# Side-chain swaps in a nanobody against a PqqD family peptide chaperone

The target was the HPr-rel-A system PqqD family peptide chaperone from Methyloversatilis discipulorum: MNRVLWSLVTPEAMSVVNWPDGSVLYNARTTTTTMLTRTAGAIVARLKAGAADTDALAGLWPADDDLPLLELLDALARHGILRAAD

The starting binder was a 126-residue nanobody (VHH): EVQLVESGGGLVQPGGSLRLSCAASGRISSFFAMAWYRQAPGKGRELVAGINNEGVIIYADSVKGRFTISRDNAKNTLYLQMNSLRPEDTAVYYCAAVSKRNRFVVPVTPESFDYWGQGTLVTVSS

Backbone model:
């Protein structure tokens, strides 16, 4: 429970392109394109390299206490982009 | 409630230009993303261009380099500058918006958009 591990649902089908001003996700399995905020795009890009727990993902922005990380992760999960393991 | 009103459509010759506007009423600051869709007779609505609240912009391949989406937050208005217009650009153009409830993730499909205008007709004909 305290070590929630996050992973992409279909990492092999997902491509993220990060631009200086935001991110776009393409899912080849569903043939959908999705506009992401820059922080959402960074999480997807990080999870392409493998699963990570919530603390590791928070570490991407160590000085940003205002980032609503749990809300962001929930939004990505609700859209079928990532899921919690175990 | 939120209303979106398009304007700027009309009849134009091939190679011409038009600028579409989408004026929002209510609380436009509640949007996380806005887009232009178009629908030609007998076809479904297709994405033309989209923009989110961080400035991420997407264009359909058929309009890249010719159309420019932009937003003026102070005027609560979304724009579409259409240059080098072609007969195949003839369609009803719709403005669409997504509420702040979808703050991080907006799939670019019509089902993702909560609010729609009634459309403005663009006819490109010689």
């Amino acid at each position: 429970m305290n070590r929630v591990l996050w992973s992409l649902v279909t990492p092999e089908a997902m491509s993220v392109v990060n631009w200086p001003d935001g991110s776009v996700l393409y899912n080849a399995r569903t043939t959908t394109t999705t506009m992401l905020t820059r922080t959402a795009g960074a999480i997807v890009a990080r999870l392409k390299a493998g699963a990570a727990d919530t603390d590791a993902l928070a570490g991407l922005w160590p000085a940003d206490d205002d980032l609503p990380l749990l809300e962001l992760l929930d939004a990505l999960a609700r859209h079928g982009i990532l899921r919690a393991a175990d | 409630e939120v209303q979106l009103v398009e304007s700027g459509g009309g009849l134009v010759q091939p190679g011409g230009s038009l600028r579409l506007s989408c004026a929002a009423s209510g609380r436009i600051s509640s949007f996380f993303a806005m887009a232009w869709y178009r629908q030609a007779p007998g076809k479904g609505r297709e994405l033309v261009a989209g923009i989110n609240n961080e400035g991420v912009i997407i264009y359909a391949d058929s309009v890249k380099g010719r159309f420019t989406i932009s937003r003026d937050n102070a005027k609560n208005t979304l724009y579409l500058q259409m240059n080098s217009l072609r007969p195949e650009d003839t369609a009803v153009y719709y403005c669409a918006a997504v509420s702040k409830r979808n703050r991080f993730v907006v799939p670019v499909t019509p089902e993702s958009f909560d609010y729609w205008g009634q459309g403005t007709l663009v006819t490109v004909s010689s």

Residues are numbered sequentially along each chain, not by an antibody scheme. All structures were computed, and each swap's effect was inferred from the predicted interface rather than measured.

The site combined target strands and helices. In the binder's CDR3, F104, V106 and V108 formed backbone hydrogen bonds with target T37, M35 and T33, respectively. Binder F104 and V105 leaned on the target helix carrying E71, A75 and H79, while binder R103 made a salt bridge to E71. From CDR2, E54 reached target T37 and R38, V56 met target G22, and I58 rested on target V24 and M35.

## E54->R and F104->W

The candidate combining E54->R and F104->W was predicted to bind worse than the start, which remained the baseline. Binder E54 had hydrogen-bonded to the backbone of target R38, and F104 had lain against target P68, E71, L72 and A75. The variant could not be placed reliably. Charge reversal near an arginine or an oversized ring could have been responsible.

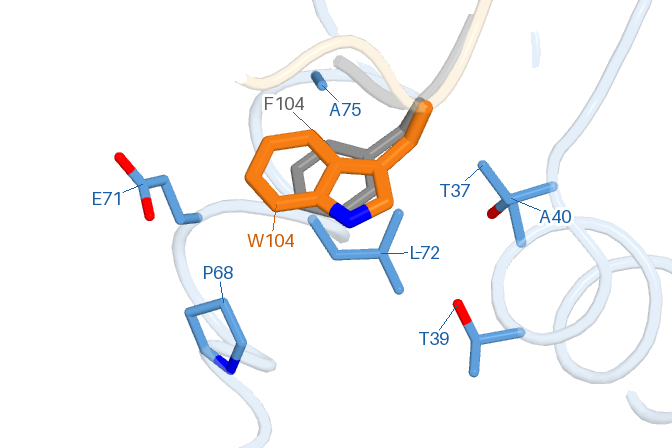
F104->W, with the old side chain gray, the new one orange, and target residues including P68, E71, L72 and A75 blue. Throughout, dashed lines are the polar contacts of just the one model drawn; the text follows the consensus of the predictions, so the two can differ.

## G55->Y

G55->Y left predicted affinity about the same. Both glycine and tyrosine only grazed target D21, so the ring added to CDR2 found no substantial contact. Glycine stayed.

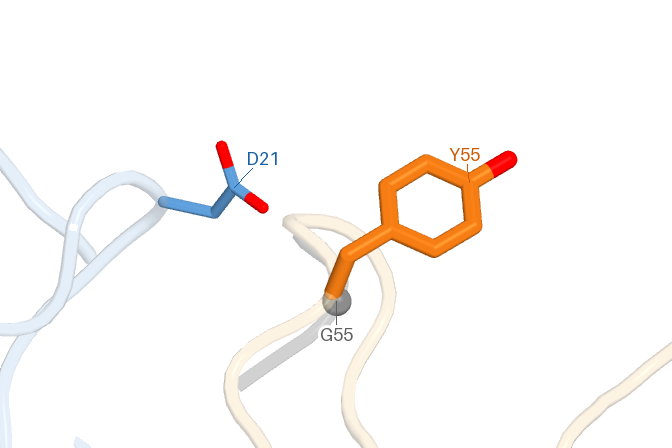
G55->Y beside target D21.

## V105->L

V105->L was predicted to strengthen binding and became the baseline. Valine had contacted target L36, A75, L76 and H79; leucine exchanged L76 for T34 and kept the rest. Its longer nonpolar side chain probably spanned the space between the target's strand and helix better.

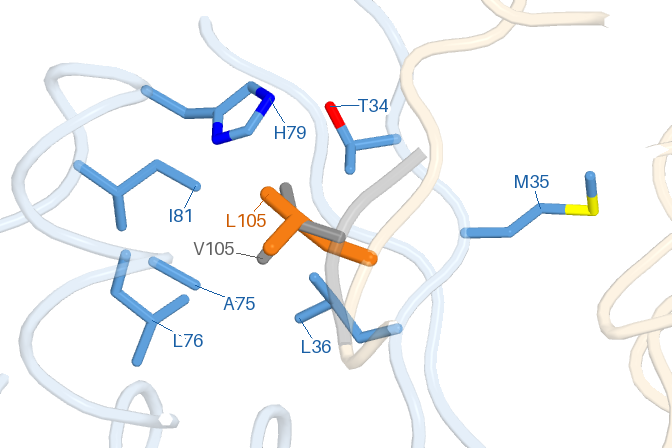
V105->L among target T34, L36, A75, L76 and H79.

## P107->A

With P107->A in CDR3, predicted affinity was essentially unchanged. Proline had rested on target H79, whereas alanine only brushed target T32, T33 and T34. The ring appeared dispensable, but the swap was not kept.

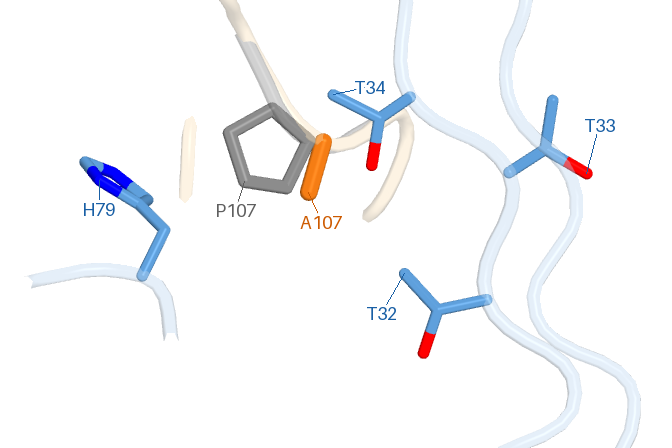
P107->A near target T32, T33, T34 and H79.

## I57->L

The I57->L candidate was predicted to bind about as well as the baseline and was set aside. This CDR2 isoleucine had no consistent target contact, and leucine merely skimmed target V24, as expected of a peripheral position.

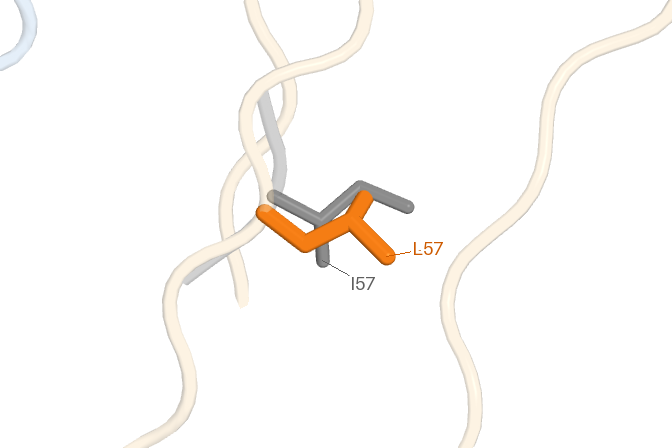
I57->L, with no target residue close enough to draw.

## N52->T and L105->G

Together, N52->T and L105->G were predicted to weaken binding, and the baseline stood. Binder position 52 traded a hydrogen bond to the backbone of target L36 for packing against M35. Glycine gave up leucine's packing with target T34, L36, A75 and H79. Binder F104 shifted from target P68, E71 and L72 to A75, L76 and H79, apparently toward the vacated space. This pair alone could not apportion the loss.

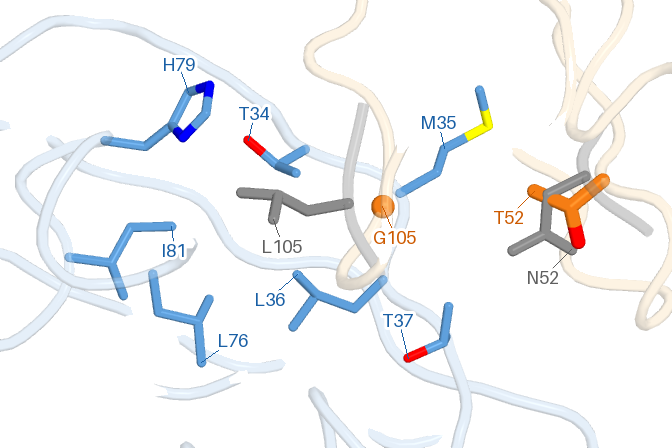
L105->G and N52->T with target T34, M35, L36, T37, L76 and H79.

## G50->F

Predicted affinity decreased with G50->F in CDR2. Glycine had scarcely reached target M35, and phenylalanine pressed against it. However, binder V108 lost its own contact with M35, and binder L105 moved from target A75 to L76. The ring may have crowded an already occupied area, and it was not retained.

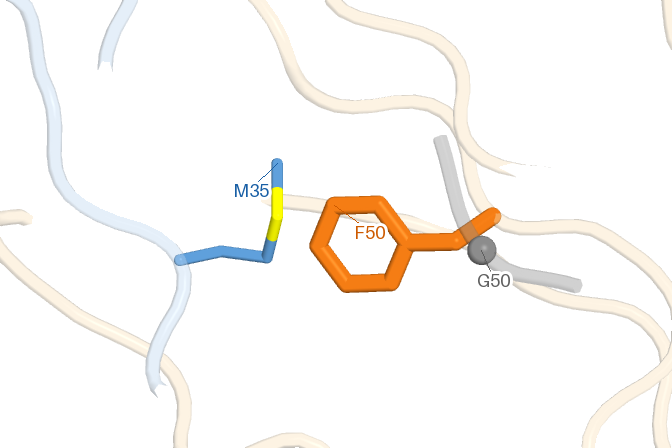
G50->F beside target M35.

## V56->L

The V56->L candidate was predicted to bind better. In the baseline, valine lay against target G22 and S23. Leucine reached target W19, G22, V24 and M35 and formed a backbone hydrogen bond with D21, although binder I58 lost contact with V24. The extra length likely let CDR2 cover this hydrophobic patch more fully. The baseline now carried L56 and L105.

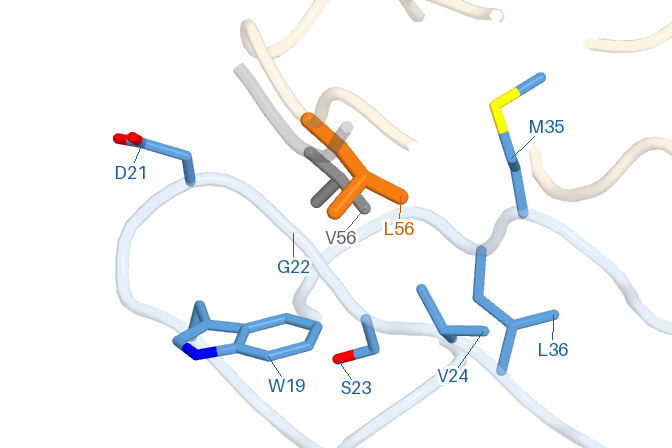
V56->L among target W19, D21, G22, V24 and M35.

## L105->Q and V108->N

Predicted affinity was far lower with L105->Q and V108->N, and neither was kept. Binder L105 had bridged strand and helix, while V108 had covered target T33 and M35. No dependable binding arrangement emerged. Burying polar amides at these positions was probably costly, though their separate effects were unresolved.

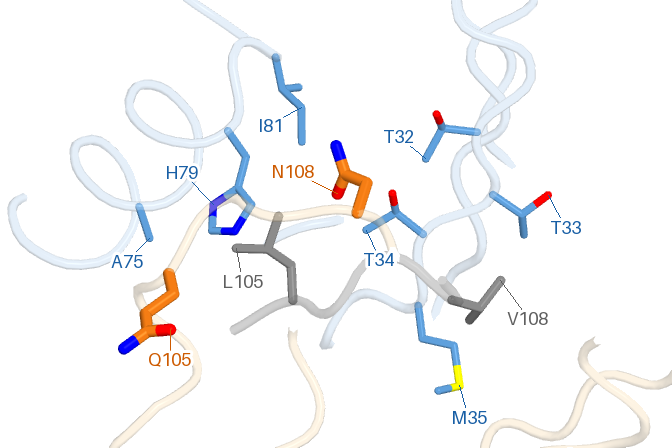
L105->Q and V108->N laid onto the earlier design's pose, near target T33, T34, M35, A75 and H79.

## L105->S

L105->S was predicted to weaken binding. Serine hydrogen-bonded to target H79 but surrendered leucine's packing with T34, L36, A75 and H79, while binder F104 picked up target A75. The polar bond apparently could not repay the lost nonpolar surface, so leucine stayed.

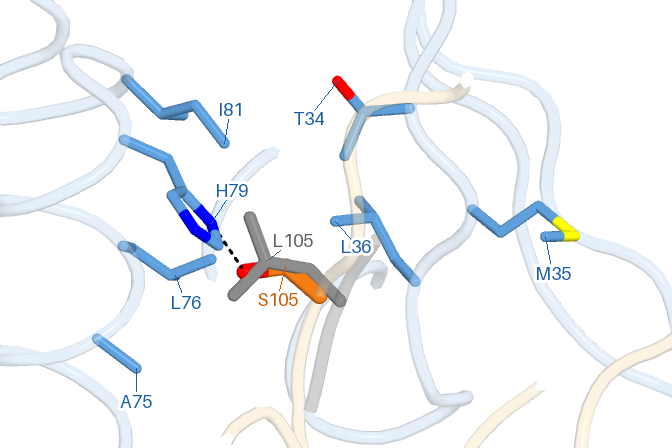
L105->S among target T34, L36, A75 and H79.

## F104->V

F104->V sharply decreased predicted affinity and was dropped. Valine kept the backbone hydrogen bond to target T37 and the contact with L72 but no longer reached P68 or E71. Nearby, binder V106 lost target M35 and binder P107 lost target H79, suggesting that the phenyl ring also helped seat the rest of CDR3.

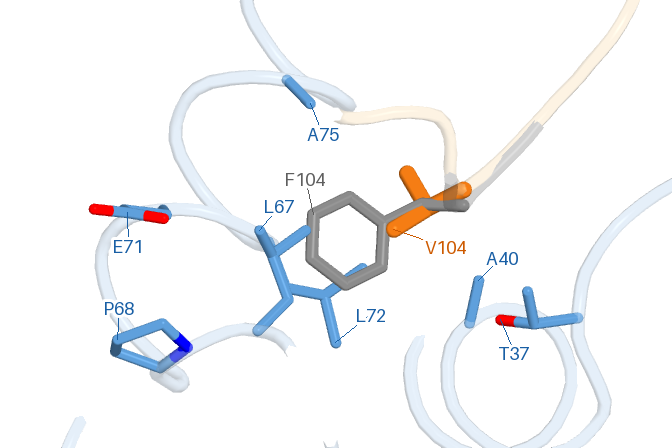
F104->V with target T37, P68, E71 and L72.

## V108->S

The V108->S candidate was predicted to bind far worse, leaving the baseline intact. Valine had combined a backbone hydrogen bond to target T33 with packing against T33 and M35. The variant's placement was too uncertain to read new contacts. Since serine can make the same backbone bond, losing the branched nonpolar side chain was the likelier cause.

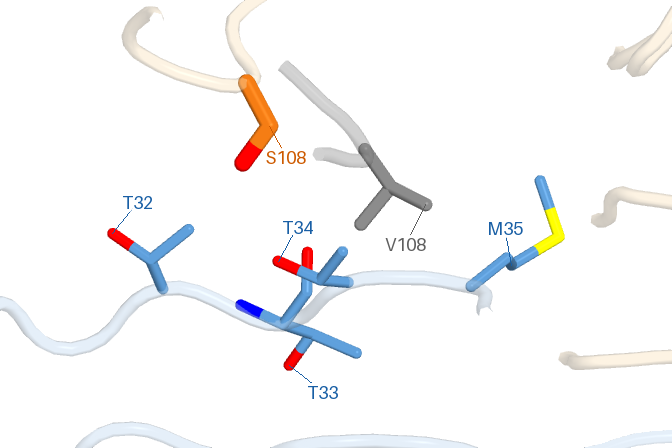
V108->S laid onto the earlier design's pose, beside target T32, T33, T34 and M35.

## L105->G

On its own, L105->G was predicted to weaken binding greatly. Glycine made only glancing contact with target T34, M35 and L36. Binder F104 again slid toward target A75, L76 and H79, leaving P68 and E71, and binder L56 lost its bond to target D21. Leucine, which was retained, seemed both to fill its own space and to hold its neighbor in place.

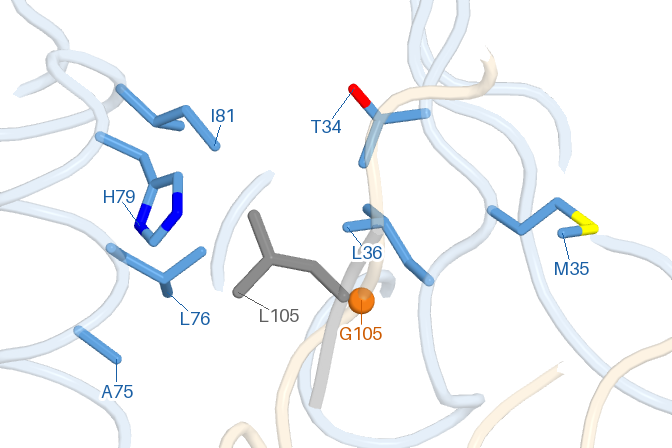
L105->G among target T34, L36, A75, L76 and H79.

## N102->S

N102->S made no appreciable difference to predicted affinity. Neither residue engaged the target consistently from this CDR3 position, and the baseline kept asparagine.

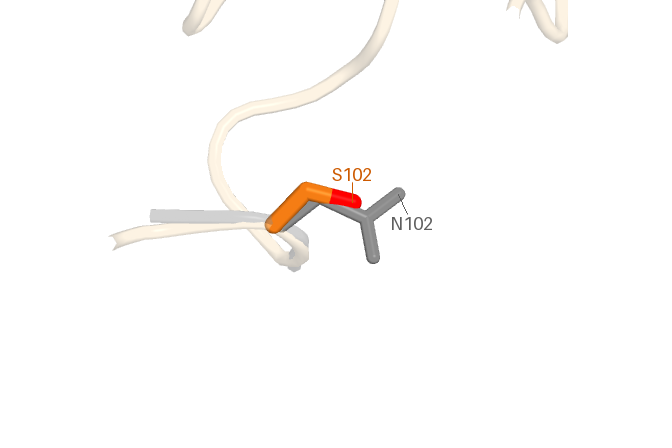
N102->S, with no target residue near enough to show.

## G50->Q and G55->N

Pairing G50->Q with G55->N gave a much lower predicted affinity, so both glycines stayed. Glutamine settled against target M35, while asparagine, like glycine, hardly met target D21. Binder E54 lost packing with target T37, L56 its bond to target D21, and L105 its contact with target L36. Crowding at position 50 would fit the phenylalanine result, but this candidate did not isolate it.

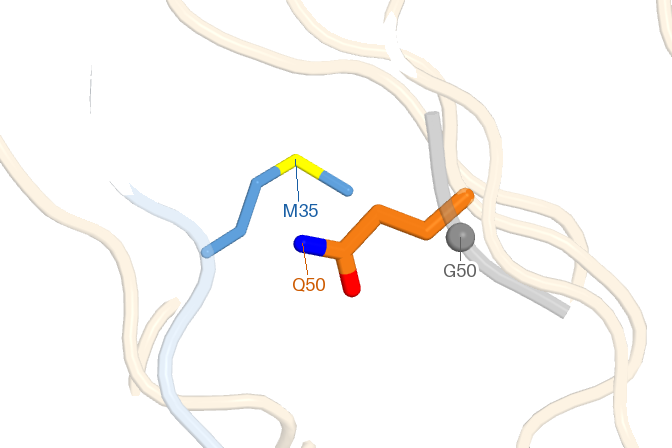
G50->Q next to target M35.

## G50->H

Predicted affinity decreased steeply with G50->H, which was discarded. Histidine contacted target M35, but binder V106 lost that residue, L105 lost target L36, and L56 lost its bond to target D21. Every larger side chain tried here reached M35 while other contacts disappeared, suggesting that glycine's value lay in leaving room.

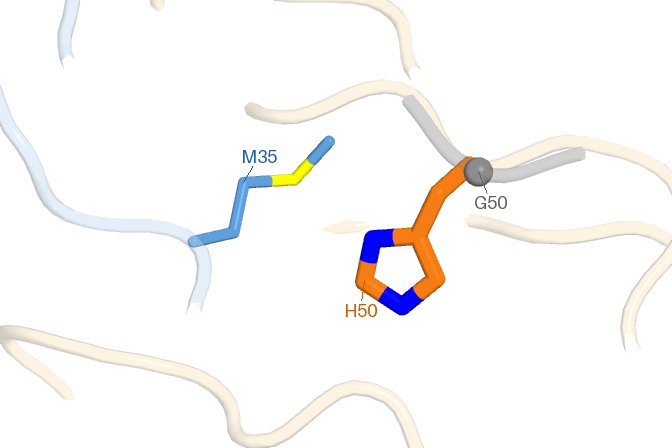
G50->H next to target M35.

## N52->T and P107->Q

The candidate with N52->T and P107->Q had a higher predicted affinity, and both swaps entered the baseline. Binder N52 had by now only faint contacts with target D21, M35 and L36, whereas threonine sat against M35. Glutamine kept proline's contact with target H79 and added T34. Binder L105 gained target L76, though L56 lost its bond to target D21. Closer packing along the strand may explain the gain, but neither swap could be credited alone.

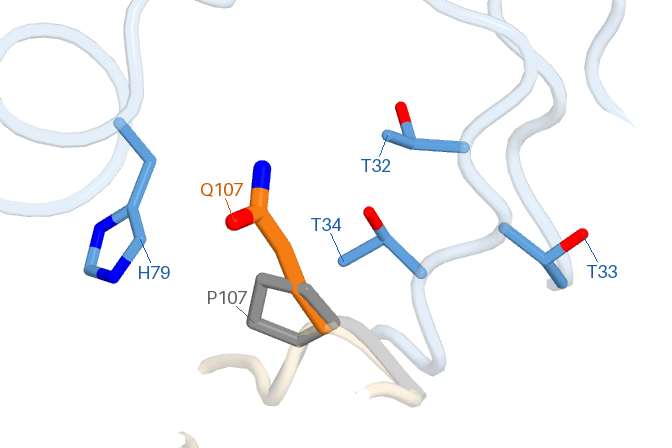
P107->Q near target T32, T33, T34 and H79.

## E54->L and G55->D

E54->L with G55->D was predicted to bind much worse and was not carried forward. Leucine lay against target D21, abandoning glutamate's contact with target T37 and its hydrogen bond to the R38 backbone. Aspartate found no lasting partner. The lost bond, or a negative charge near target D21, could have contributed.

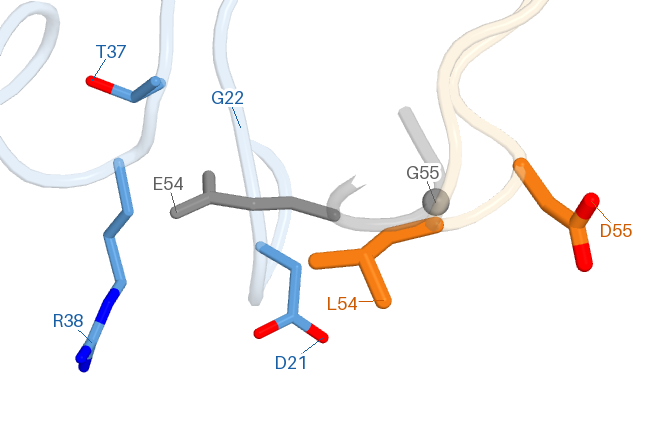
E54->L and G55->D with target D21, G22, T37 and R38.

## L105->I

L105->I lowered predicted affinity, and leucine remained. Leucine had contacted target T34, A75, L76 and H79; isoleucine met T34, L36 and H79, covering less of the helix. Binder F104 also lost a hydrogen bond to target T37, and Q107 shifted from target T34 to T32. Because the two side chains are isomers, the difference pointed to shape, with branching next to the backbone apparently fitting less well, as with valine.

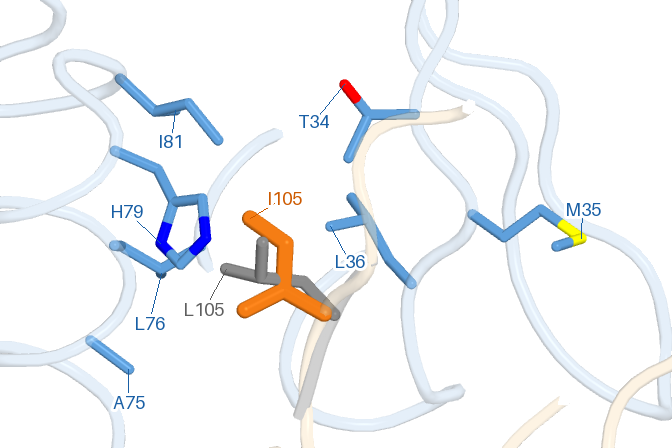
L105->I among target T34, L36, A75, L76 and H79.

## The design with N52->T, V56->L, V105->L and P107->Q

The best design overall carried these four swaps: EVQLVESGGGLVQPGGSLRLSCAASGRISSFFAMAWYRQAPGKGRELVAGITNEGLIIYADSVKGRFTISRDNAKNTLYLQMNSLRPEDTAVYYCAAVSKRNRFLVQVTPESFDYWGQGTLVTVSS

It was predicted to bind far better than the start, with moderate confidence in the modelled interface.

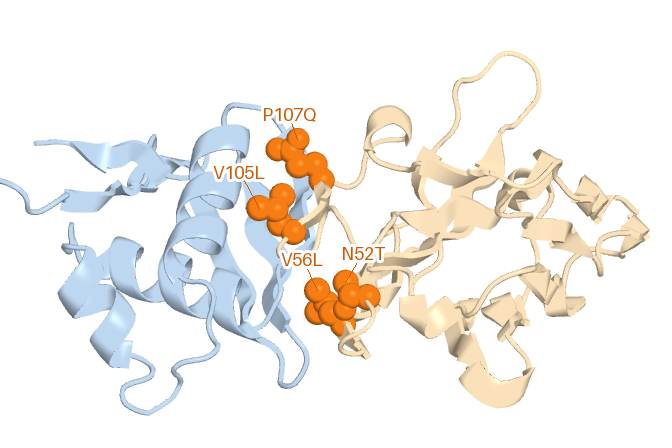
The final complex, with the target pale blue, the binder pale orange and side chains that differ from the start as orange spheres.

## What this target wants from a binder

The predictions favored a CDR3 whose backbone paired with target T33, M35 and T37 while nonpolar side chains covered the surrounding surface. That meant phenylalanine at binder position 104, leucine at 105 between strand and helix, and valine at 108. Binder V106 and the R103 salt bridge persisted but were never varied.

In CDR2, they favored leucine at 56 against target W19, V24 and M35, glycine at 50, and glutamate at 54 near the target R38 backbone, although 54 was only changed in pairs. Binder T52 and Q107 were favored together, while single swaps at 55, 57 and 102 made little difference.

The changes to avoid, by these predictions, were bulk at binder position 50, a small side chain at 104, a polar one at 108, and a small, polar or beta-branched one at 105.